User: The target is a predicted heme/steroid binding protein from Sphingobacterium psychroaquaticum.

Target sequence: MEHDCPTYTKSQLALRNGQDKPEIWVCYKGLIYDVSLSRLWRNGKHYEHWAGQDLTDELADAPHADHVFAKFTVIGKLA

Starting nanobody, numbered sequentially: EVQLQASGGGLVQAGGSLRLSCAASGSIDAINFLAWYRQSPGKERELVAKSFGRRTHYADSVKGRFTISNDAAKNTVDLQMNSLKPEDTAVYYCNAANPFIIDPDDPNAEVWGQGTQVTVSS

In silico complex, binder last:
């Protein structure tokens, strides 16, 4: 795996919401994922409150959450 | 394929309460954005309440009066509406959206239920 991937702060993550910066990232269990391939995030008028955020606690009760993030590219780690 | 059916609307006097229910034919768990919208005649459909995971968001006009909840045992998303006002009169629609579906043509990416009428008399 990518043991040397970059580390980002919460503030740096928050800018990647598709509005402040064109990238759309979310964090889950310490890893930052690029979710831009999902059209709902990229055109996400309804999802802007969650883009650029750590979703670990939000998804704690969700089945299959680990699995759904496996299809997205890991950008780095959250500090 | 997820299909949604909203129910529980009706006529109620101002100050009253109603509970809307949205039944799903598939799972509506924390992976989906779950929402209620409403539309009055001649107006655009507007967000009322939405949830994703453990976080909820409400329109300012309903905050403190309405509560969105998910009942996994009944496979429903409900909207408890208290202290109803005539301004709340509208057709209410439930919505489920899965932000992790990449295929833009997947019919489960975003699903709308049929509306249910809520009428609040003064």
């Amino acid at each position: 795996m990518e043991h040397d991937c970059p580390t980002y702060t919460k503030s740096q993550l928050a800018l990647r919401n598709g509005q402040d910066k064109p990238e759309i990232w979310v964090c889950y269990k310490g890893l930052i994922y690029d979710v831009s391939l999902s059209r709902l995030w990229r055109n996400g008028k309804h999802y802007e409150h969650w883009a650029g955020q750590d979703l670990t606690d939000e998804l704690a009760d969700a089945p299959h959450a680990d699995h759904v993030f496996a299809k997205f590219t890991v950008i780095g780690k959250l500090a | 394929e997820v299909q949604l059916q909203a129910s529980g609307g009706g006529l109620v006097q101002a100050g009253g309460s109603l509970r809307l229910s949205c039944a799903a034919s598939g799972s509506i768990d924390a992976i989906n954005f779950l929402a209620w919208y409403r539309q009055s005649p001649g107006k655009e459909r507007e967000l009322v309440a939405k949830s994703f995971g453990r976080r909820t968001h409400y329109a300012d006009s309903v905050k403190g009066r309405f509560t969105i909840s998910n009942d996994a045992a009944k496979n429903t998303v409900d909207l408890q509406m208290n202290s109803l006002k005539p301004e709340d009169t509208a057709v209410y629609y439930c919505n489920a959206a899965n932000p992790f579906i990449i295929d833009p043509d997947d019919p489960n990416a975003e699903v709308w239920g049929q509306g249910t009428q809520v009428t609040v008399s003064s």

Expert: All structures and outcomes here are computed, with nothing measured in a lab.

User: Binder Pro99 rests on target Trp41, its backbone hydrogen-bonding to Ser38 and Trp41. How does p.Pro99Lys compare with the starting template?

Expert: Predicted affinity falls short, and no reliable pose emerges. Proline's rigid ring may hold CDR3 in shape for those bonds.

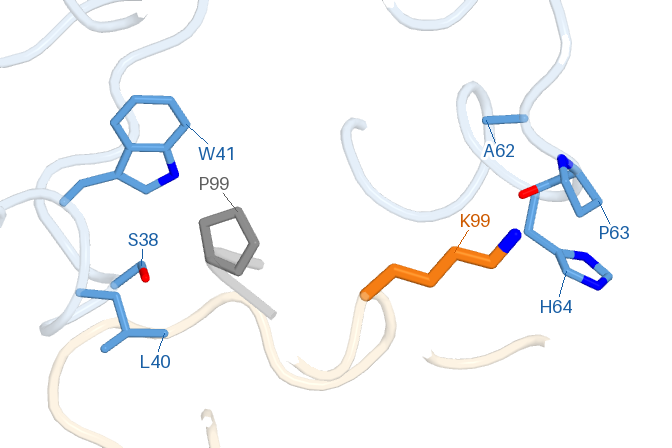
Here p.Pro99Lys is overlaid on the template's pose near target Ser38 and Trp41, with the old side chain gray, the new orange and target residues blue. These views use one predicted model apiece and draw its polar contacts as dashes; the discussion ignores those that don't recur across predictions.

User: Phe33, in CDR1, touches target Trp41, Tyr47 and Trp50. Does p.Phe33Ser improve the fit?

Expert: Yes, predicted binding improves, making this the template. Ser33 hydrogen-bonds to target Tyr47, and binder Phe52 now reaches Trp41 and Tyr47. The smaller side chain probably makes room for that ring.

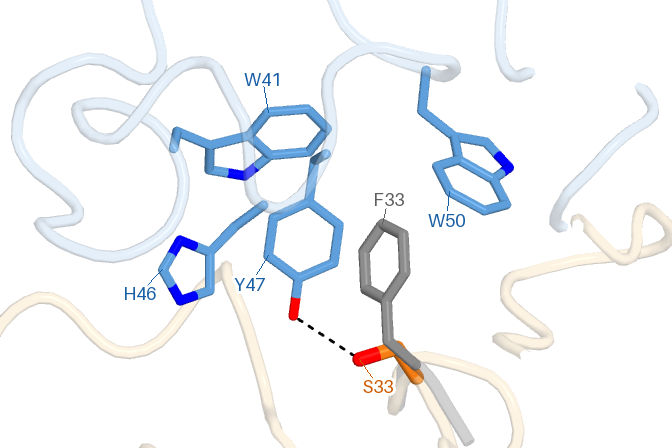
The mutation p.Phe33Ser is shown beside target Trp41, Tyr47 and Trp50.

User: In CDR2, Phe52 contacts target Trp41, Tyr47, Trp50 and Leu59, and His57 hydrogen-bonds to His49. CDR3's Glu110 grazes Leu40. What change is expected from p.Phe52Trp/p.His57Tyr/p.Glu110Asp?

Expert: A decrease in predicted affinity. Trp52 adds target Leu55, but the hydrogen bonds from binder positions 55 and 57 to His49 disappear. The larger rings may displace CDR2.

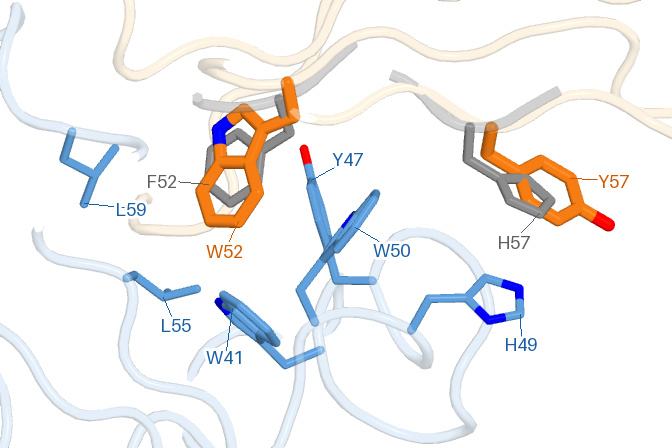
Target Tyr47, His49, Trp50 and Leu55 accompany p.Phe52Trp/p.His57Tyr.

User: Phe52 lies against target Trp50, and CDR3's Phe100 against Trp41, Val68, Phe69 and Phe72. Is p.Phe52Leu/p.Phe100Ile stronger or weaker?

Expert: Much weaker in the prediction, with no dependable pose. These aromatic patches may need flat rings, though either mutation could be responsible.

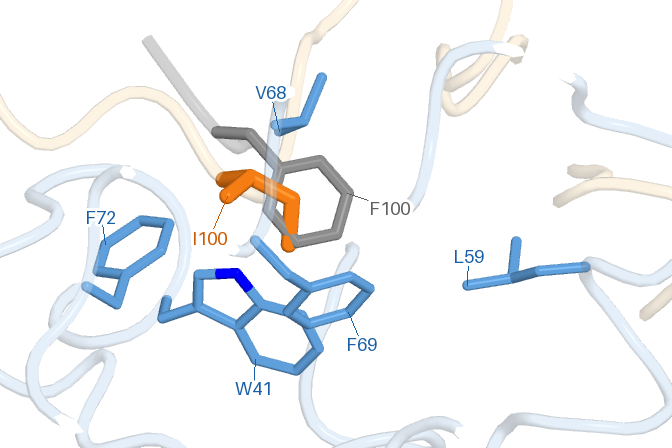
The mutation p.Phe100Ile appears among target Trp41, Val68, Phe69 and Phe72.

User: Lys50 bonds to target His46's backbone and touches Trp50, while Pro99 meets Trp41 and Tyr47. How does p.Lys50Ser/p.Pro99Glu compare?

Expert: It falls far short in predicted affinity and has no convincing pose. Serine probably lacks lysine's reach, and proline's constraint is gone again.

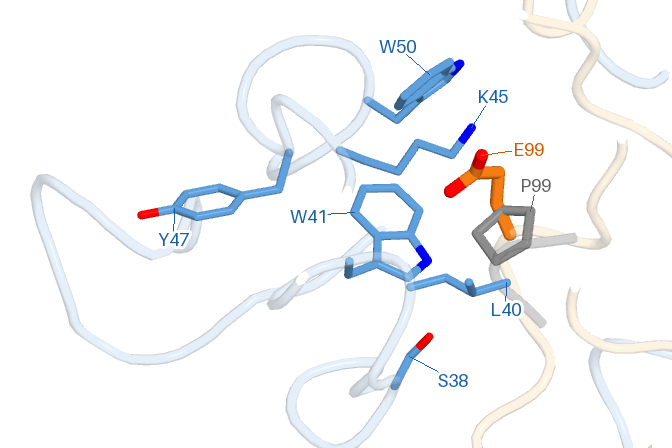
Target Ser38, Trp41 and Tyr47 surround p.Pro99Glu.

User: Ala30 touches target Ala62, Pro99 sits on Trp41, and Ile101 brushes Ser38. Does p.Ala30Asn/p.Pro99Asn/p.Ile101Thr improve complementarity?

Expert: No, predicted binding worsens sharply, leaving the pose uncertain. Losing proline is the likeliest cause, since that alone hurt earlier.

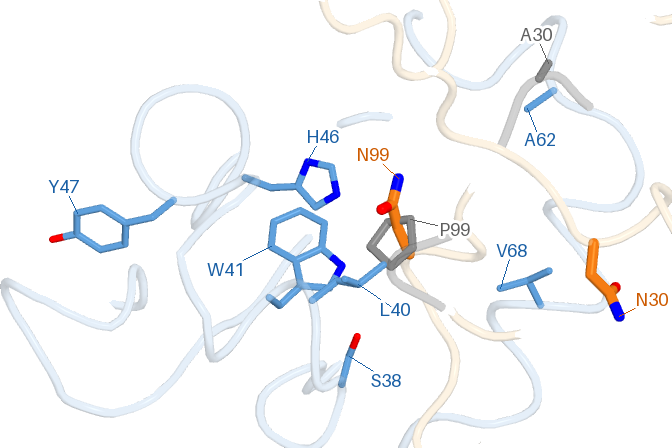
The pair p.Ala30Asn/p.Pro99Asn is drawn with target Ser38, Trp41 and Ala62.

User: Phe52 nestles among the target's aromatics, and Gly53 skims Glu58 and Leu59. What is expected of p.Phe52Leu/p.Gly53Pro?

Expert: A large decrease in predicted affinity, without a trustworthy pose. Besides the lost ring, proline may forbid a turn that glycine allows.

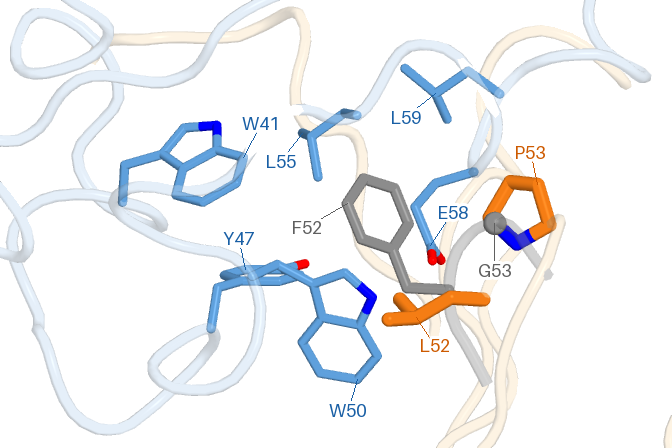
The pair p.Phe52Leu/p.Gly53Pro is overlaid on the template's pose near target Trp50, Glu58 and Leu59.

User: Ile31 contacts target Ala62, Ala65 and Val68, while Phe100 meets Trp41, Val68, Phe69 and Phe72. Stronger or weaker for p.Ile31Glu/p.Phe100Trp?

Expert: Stronger, as modelled, so it becomes the template. Glu31 touches target Ala62 and His64, and Trp100 keeps phenylalanine's partners. Its broader ring may cover that hydrophobic patch better, but neither mutation is isolated.

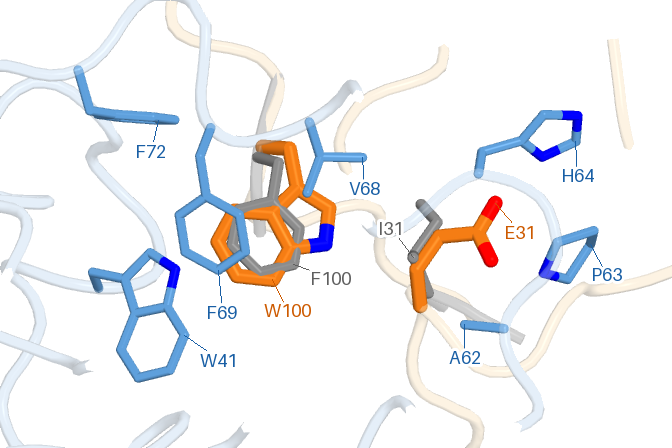
Target Trp41, His64, Phe69 and Phe72 frame p.Ile31Glu/p.Phe100Trp.

User: Phe52 now touches target Trp41, Tyr47 and Trp50. How does p.Phe52Tyr compare?

Expert: Its predicted affinity is far lower, and the pose is unreliable. The site may have little room for an added hydroxyl.

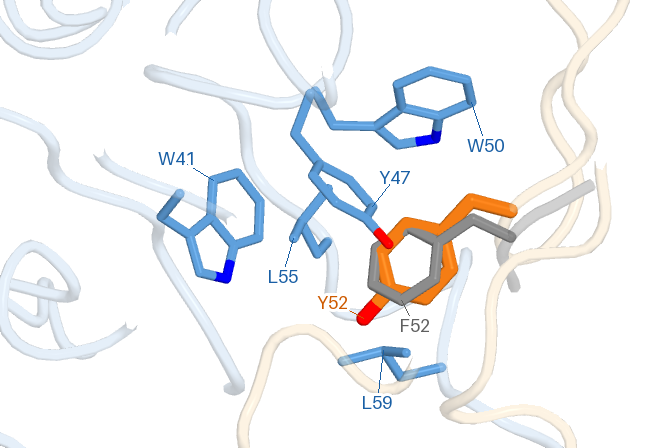
The mutation p.Phe52Tyr is shown with target Trp41, Tyr47 and Trp50.

User: His57 bonds to target His49, Trp100 covers the Phe69 patch, and Ile102 touches Leu37, Lys71 and Phe72. Does p.His57Lys/p.Trp100Phe/p.Ile102Leu improve the fit?

Expert: No, predicted binding is much worse. Yet Lys57 gains a salt bridge to target Glu48, Phe100 keeps the same partners, and Leu102 adds Ser38. Binder Arg54 loses a backbone bond to Glu58, but the contacts hardly explain such a drop.

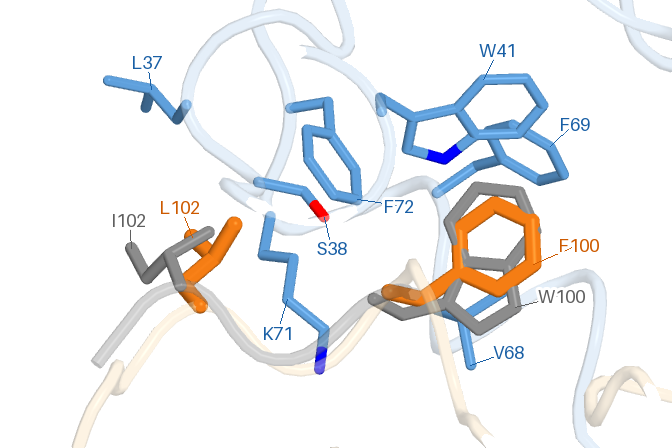
The pair p.Trp100Phe/p.Ile102Leu appears beside target Leu37, Phe69 and Phe72.

User: Arg54 and Arg55 form salt bridges with target Asp61 and Glu58, respectively. What change is expected from p.Arg54Phe/p.Arg55Phe?

Expert: A steep decrease in predicted affinity, with no credible pose. Phenyl rings offer this acidic loop neither charge nor hydrogen bonds.

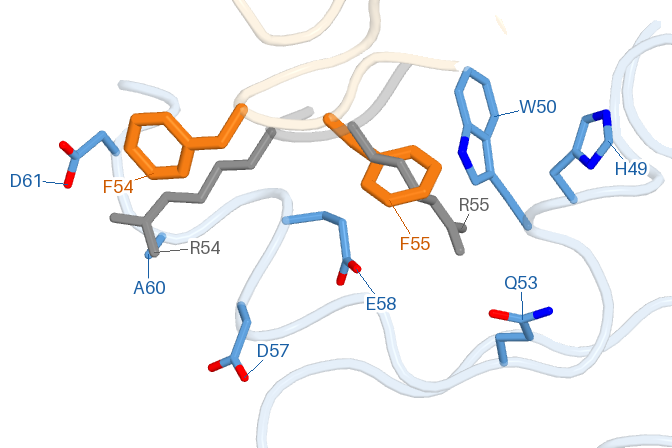
Target Asp57, Glu58 and Asp61 accompany p.Arg54Phe/p.Arg55Phe.

User: His57 contacts target His49 and Trp50, Ile102 meets Leu37, Lys71 and Phe72, and Pro104 grazes Arg39. Is p.His57Leu/p.Ile102Thr/p.Pro104Glu stronger or weaker?

Expert: Stronger by prediction, and it is the new template. Leu57 stays against target His49 and Trp50, and Thr102 against Leu37 and Phe72. Glu104 forms a salt bridge with Arg42 and a backbone bond to Arg39. That charge pairing plausibly helps, though the credit cannot be separated.

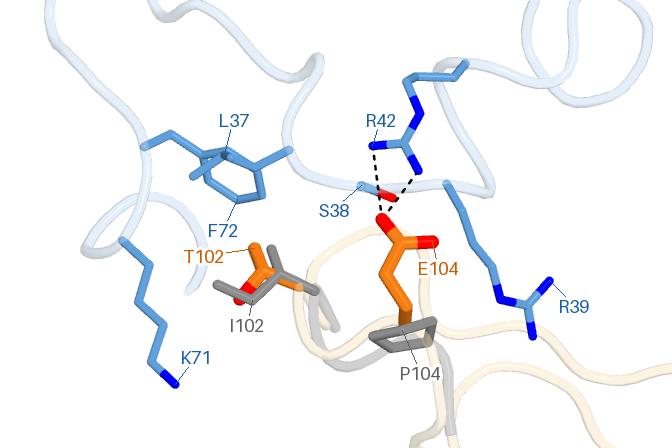
The pair p.Ile102Thr/p.Pro104Glu is drawn with target Leu37, Arg39, Arg42 and Phe72.

User: Phe52 still touches target Trp41, Tyr47 and Trp50. How does p.Phe52Tyr compare with this template?

Expert: It falls far short in predicted affinity. Tyr52 keeps target Tyr47 and Trp50 but leaves Trp41, while binder Arg54 and Arg55 lose some contact with Glu58. Accommodating the hydroxyl may shift CDR2.

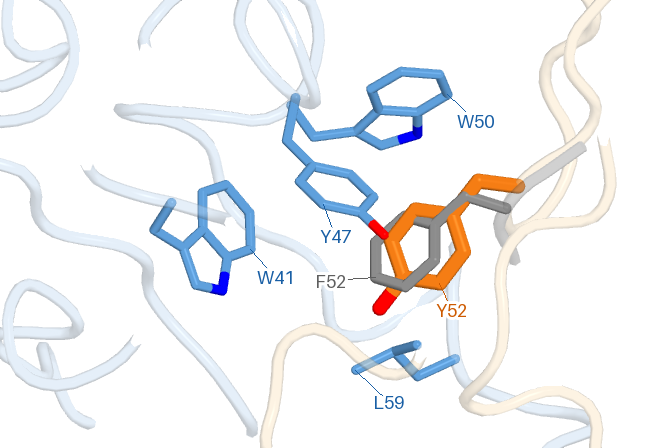
Target Tyr47, Trp50 and Leu59 surround p.Phe52Tyr.

User: Arg55 pairs with target Glu58, bonds to His49 and Gln53, and lies on Trp50. Ala97 brushes Leu40 and Tyr47. Does p.Arg55Ser/p.Ala97Gly improve complementarity?

Expert: Yes, predicted binding improves, and both mutations enter the template. Ser55 still touches target Trp50 and hydrogen-bonds to Glu58, so the salt bridge appears dispensable. Gly97 stays peripheral, and binder Phe52 trades Trp41 for Leu59. The contacts don't clearly explain the gain.

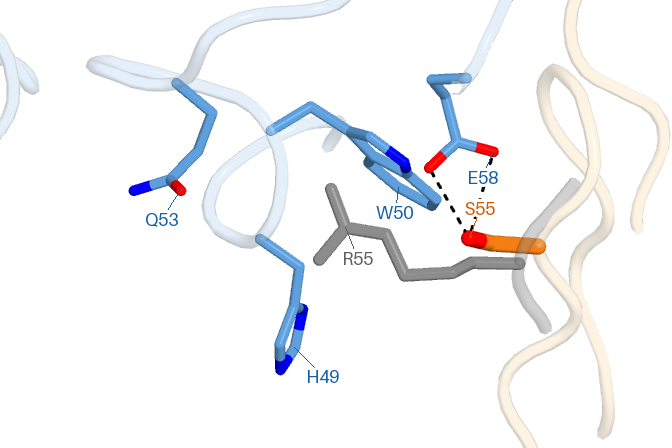
The mutation p.Arg55Ser appears beside target Trp50 and Glu58.

User: Ala30 touches target Ala62, while Arg54 pairs with Asp61 and bonds to Asp57 and Glu58. What is expected of p.Ala30Met/p.Arg54Asp?

Expert: A large decrease in predicted affinity, with the pose in doubt. Aspartate is probably repelled by the acidic loop, though methionine's bulk may contribute.

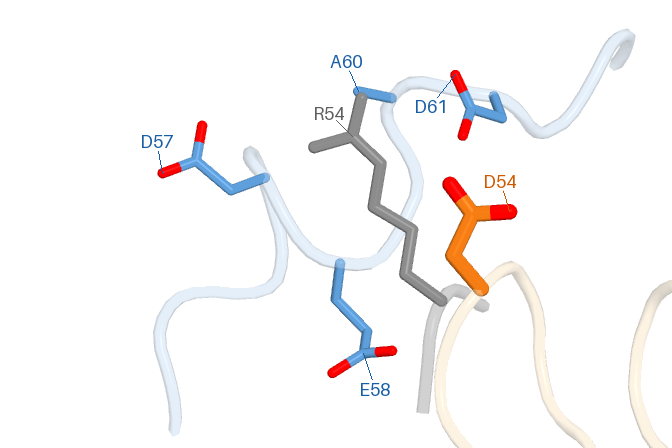
The mutation p.Arg54Asp is overlaid on the template's pose near target Asp57, Glu58 and Asp61.

User: Asn98 skims target Leu40 and Tyr47, and Thr102 contacts Leu37, Lys71 and Phe72. Stronger or weaker for p.Asn98Trp/p.Thr102Phe?

Expert: Much weaker, as computed. Trp98 only grazes target Leu40, Phe102 adds Ser38, and binder Glu104 loses its backbone bond to Arg39. The extra bulk may push CDR3 out of place.

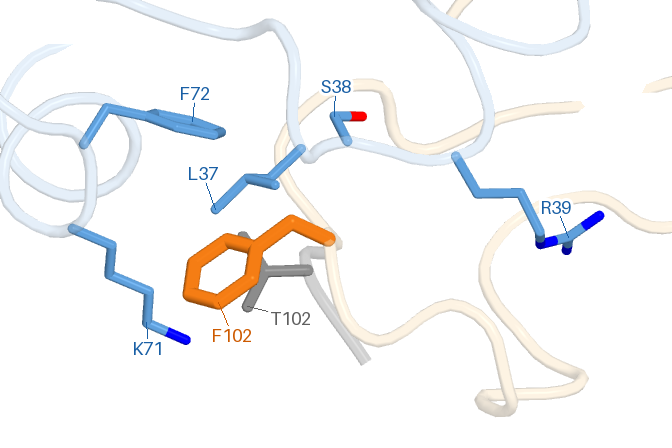
Target Leu37, Ser38, Arg39 and Phe72 frame p.Thr102Phe.

User: Phe52 now rests on target Tyr47, Trp50 and Leu59. How does p.Phe52Leu compare?

Expert: It falls short in predicted affinity. Leu52 retains only target Trp50, and binder Arg54 loses hydrogen bonds to Asp57 and Glu58. Leucine seems too small to span the site.

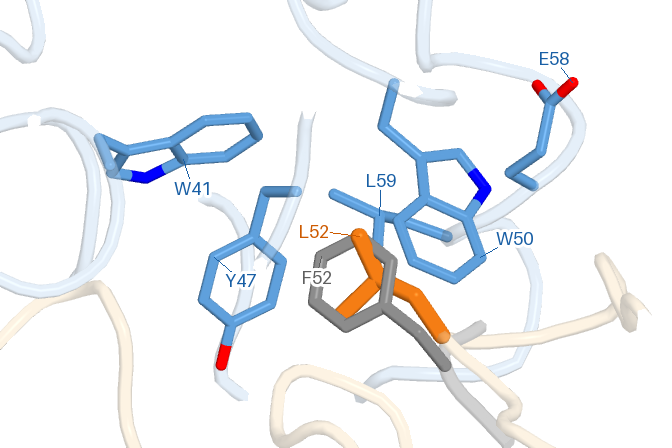
The mutation p.Phe52Leu is shown with target Tyr47, Trp50 and Leu59.

User: Which design is best overall, and what does this target want?

Expert: The best carries p.Ile31Glu/p.Phe33Ser/p.Arg55Ser/p.His57Leu/p.Ala97Gly/p.Phe100Trp/p.Ile102Thr/p.Pro104Glu. It is predicted to bind far better than the start, with a confidently modelled interface.

Final sequence: EVQLQASGGGLVQAGGSLRLSCAASGSIDAENSLAWYRQSPGKERELVAKSFGRSTLYADSVKGRFTISNDAAKNTVDLQMNSLKPEDTAVYYCNAGNPWITDEDDPNAEVWGQGTQVTVSS

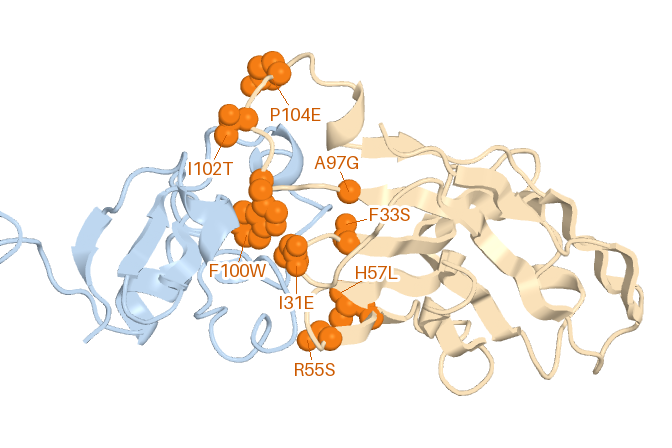
The final complex shows the target in pale blue and the binder in pale orange, with side chains that differ from the start as orange spheres.

The predictions favor an aromatic core: binder Phe52 against target Tyr47, Trp50 and Leu59, a small Ser33 bonding to Tyr47, and Trp100 against Trp41, Val68, Phe69 and Phe72, beside a rigid Pro99.

Around it, they favor positive Arg54 facing target Asp61, negative Glu104 facing Arg42, a small hydrogen-bonding Ser55 at Glu58, and compact Thr102 at Leu37 and Phe72. Apart from position 33, these preferences in the added mutations come from combined changes and are less certain.

They disfavor replacing Pro99, resizing Phe52, putting an acidic or aromatic side chain at 54, and adding bulk at 102, although those last two changes were never tested alone.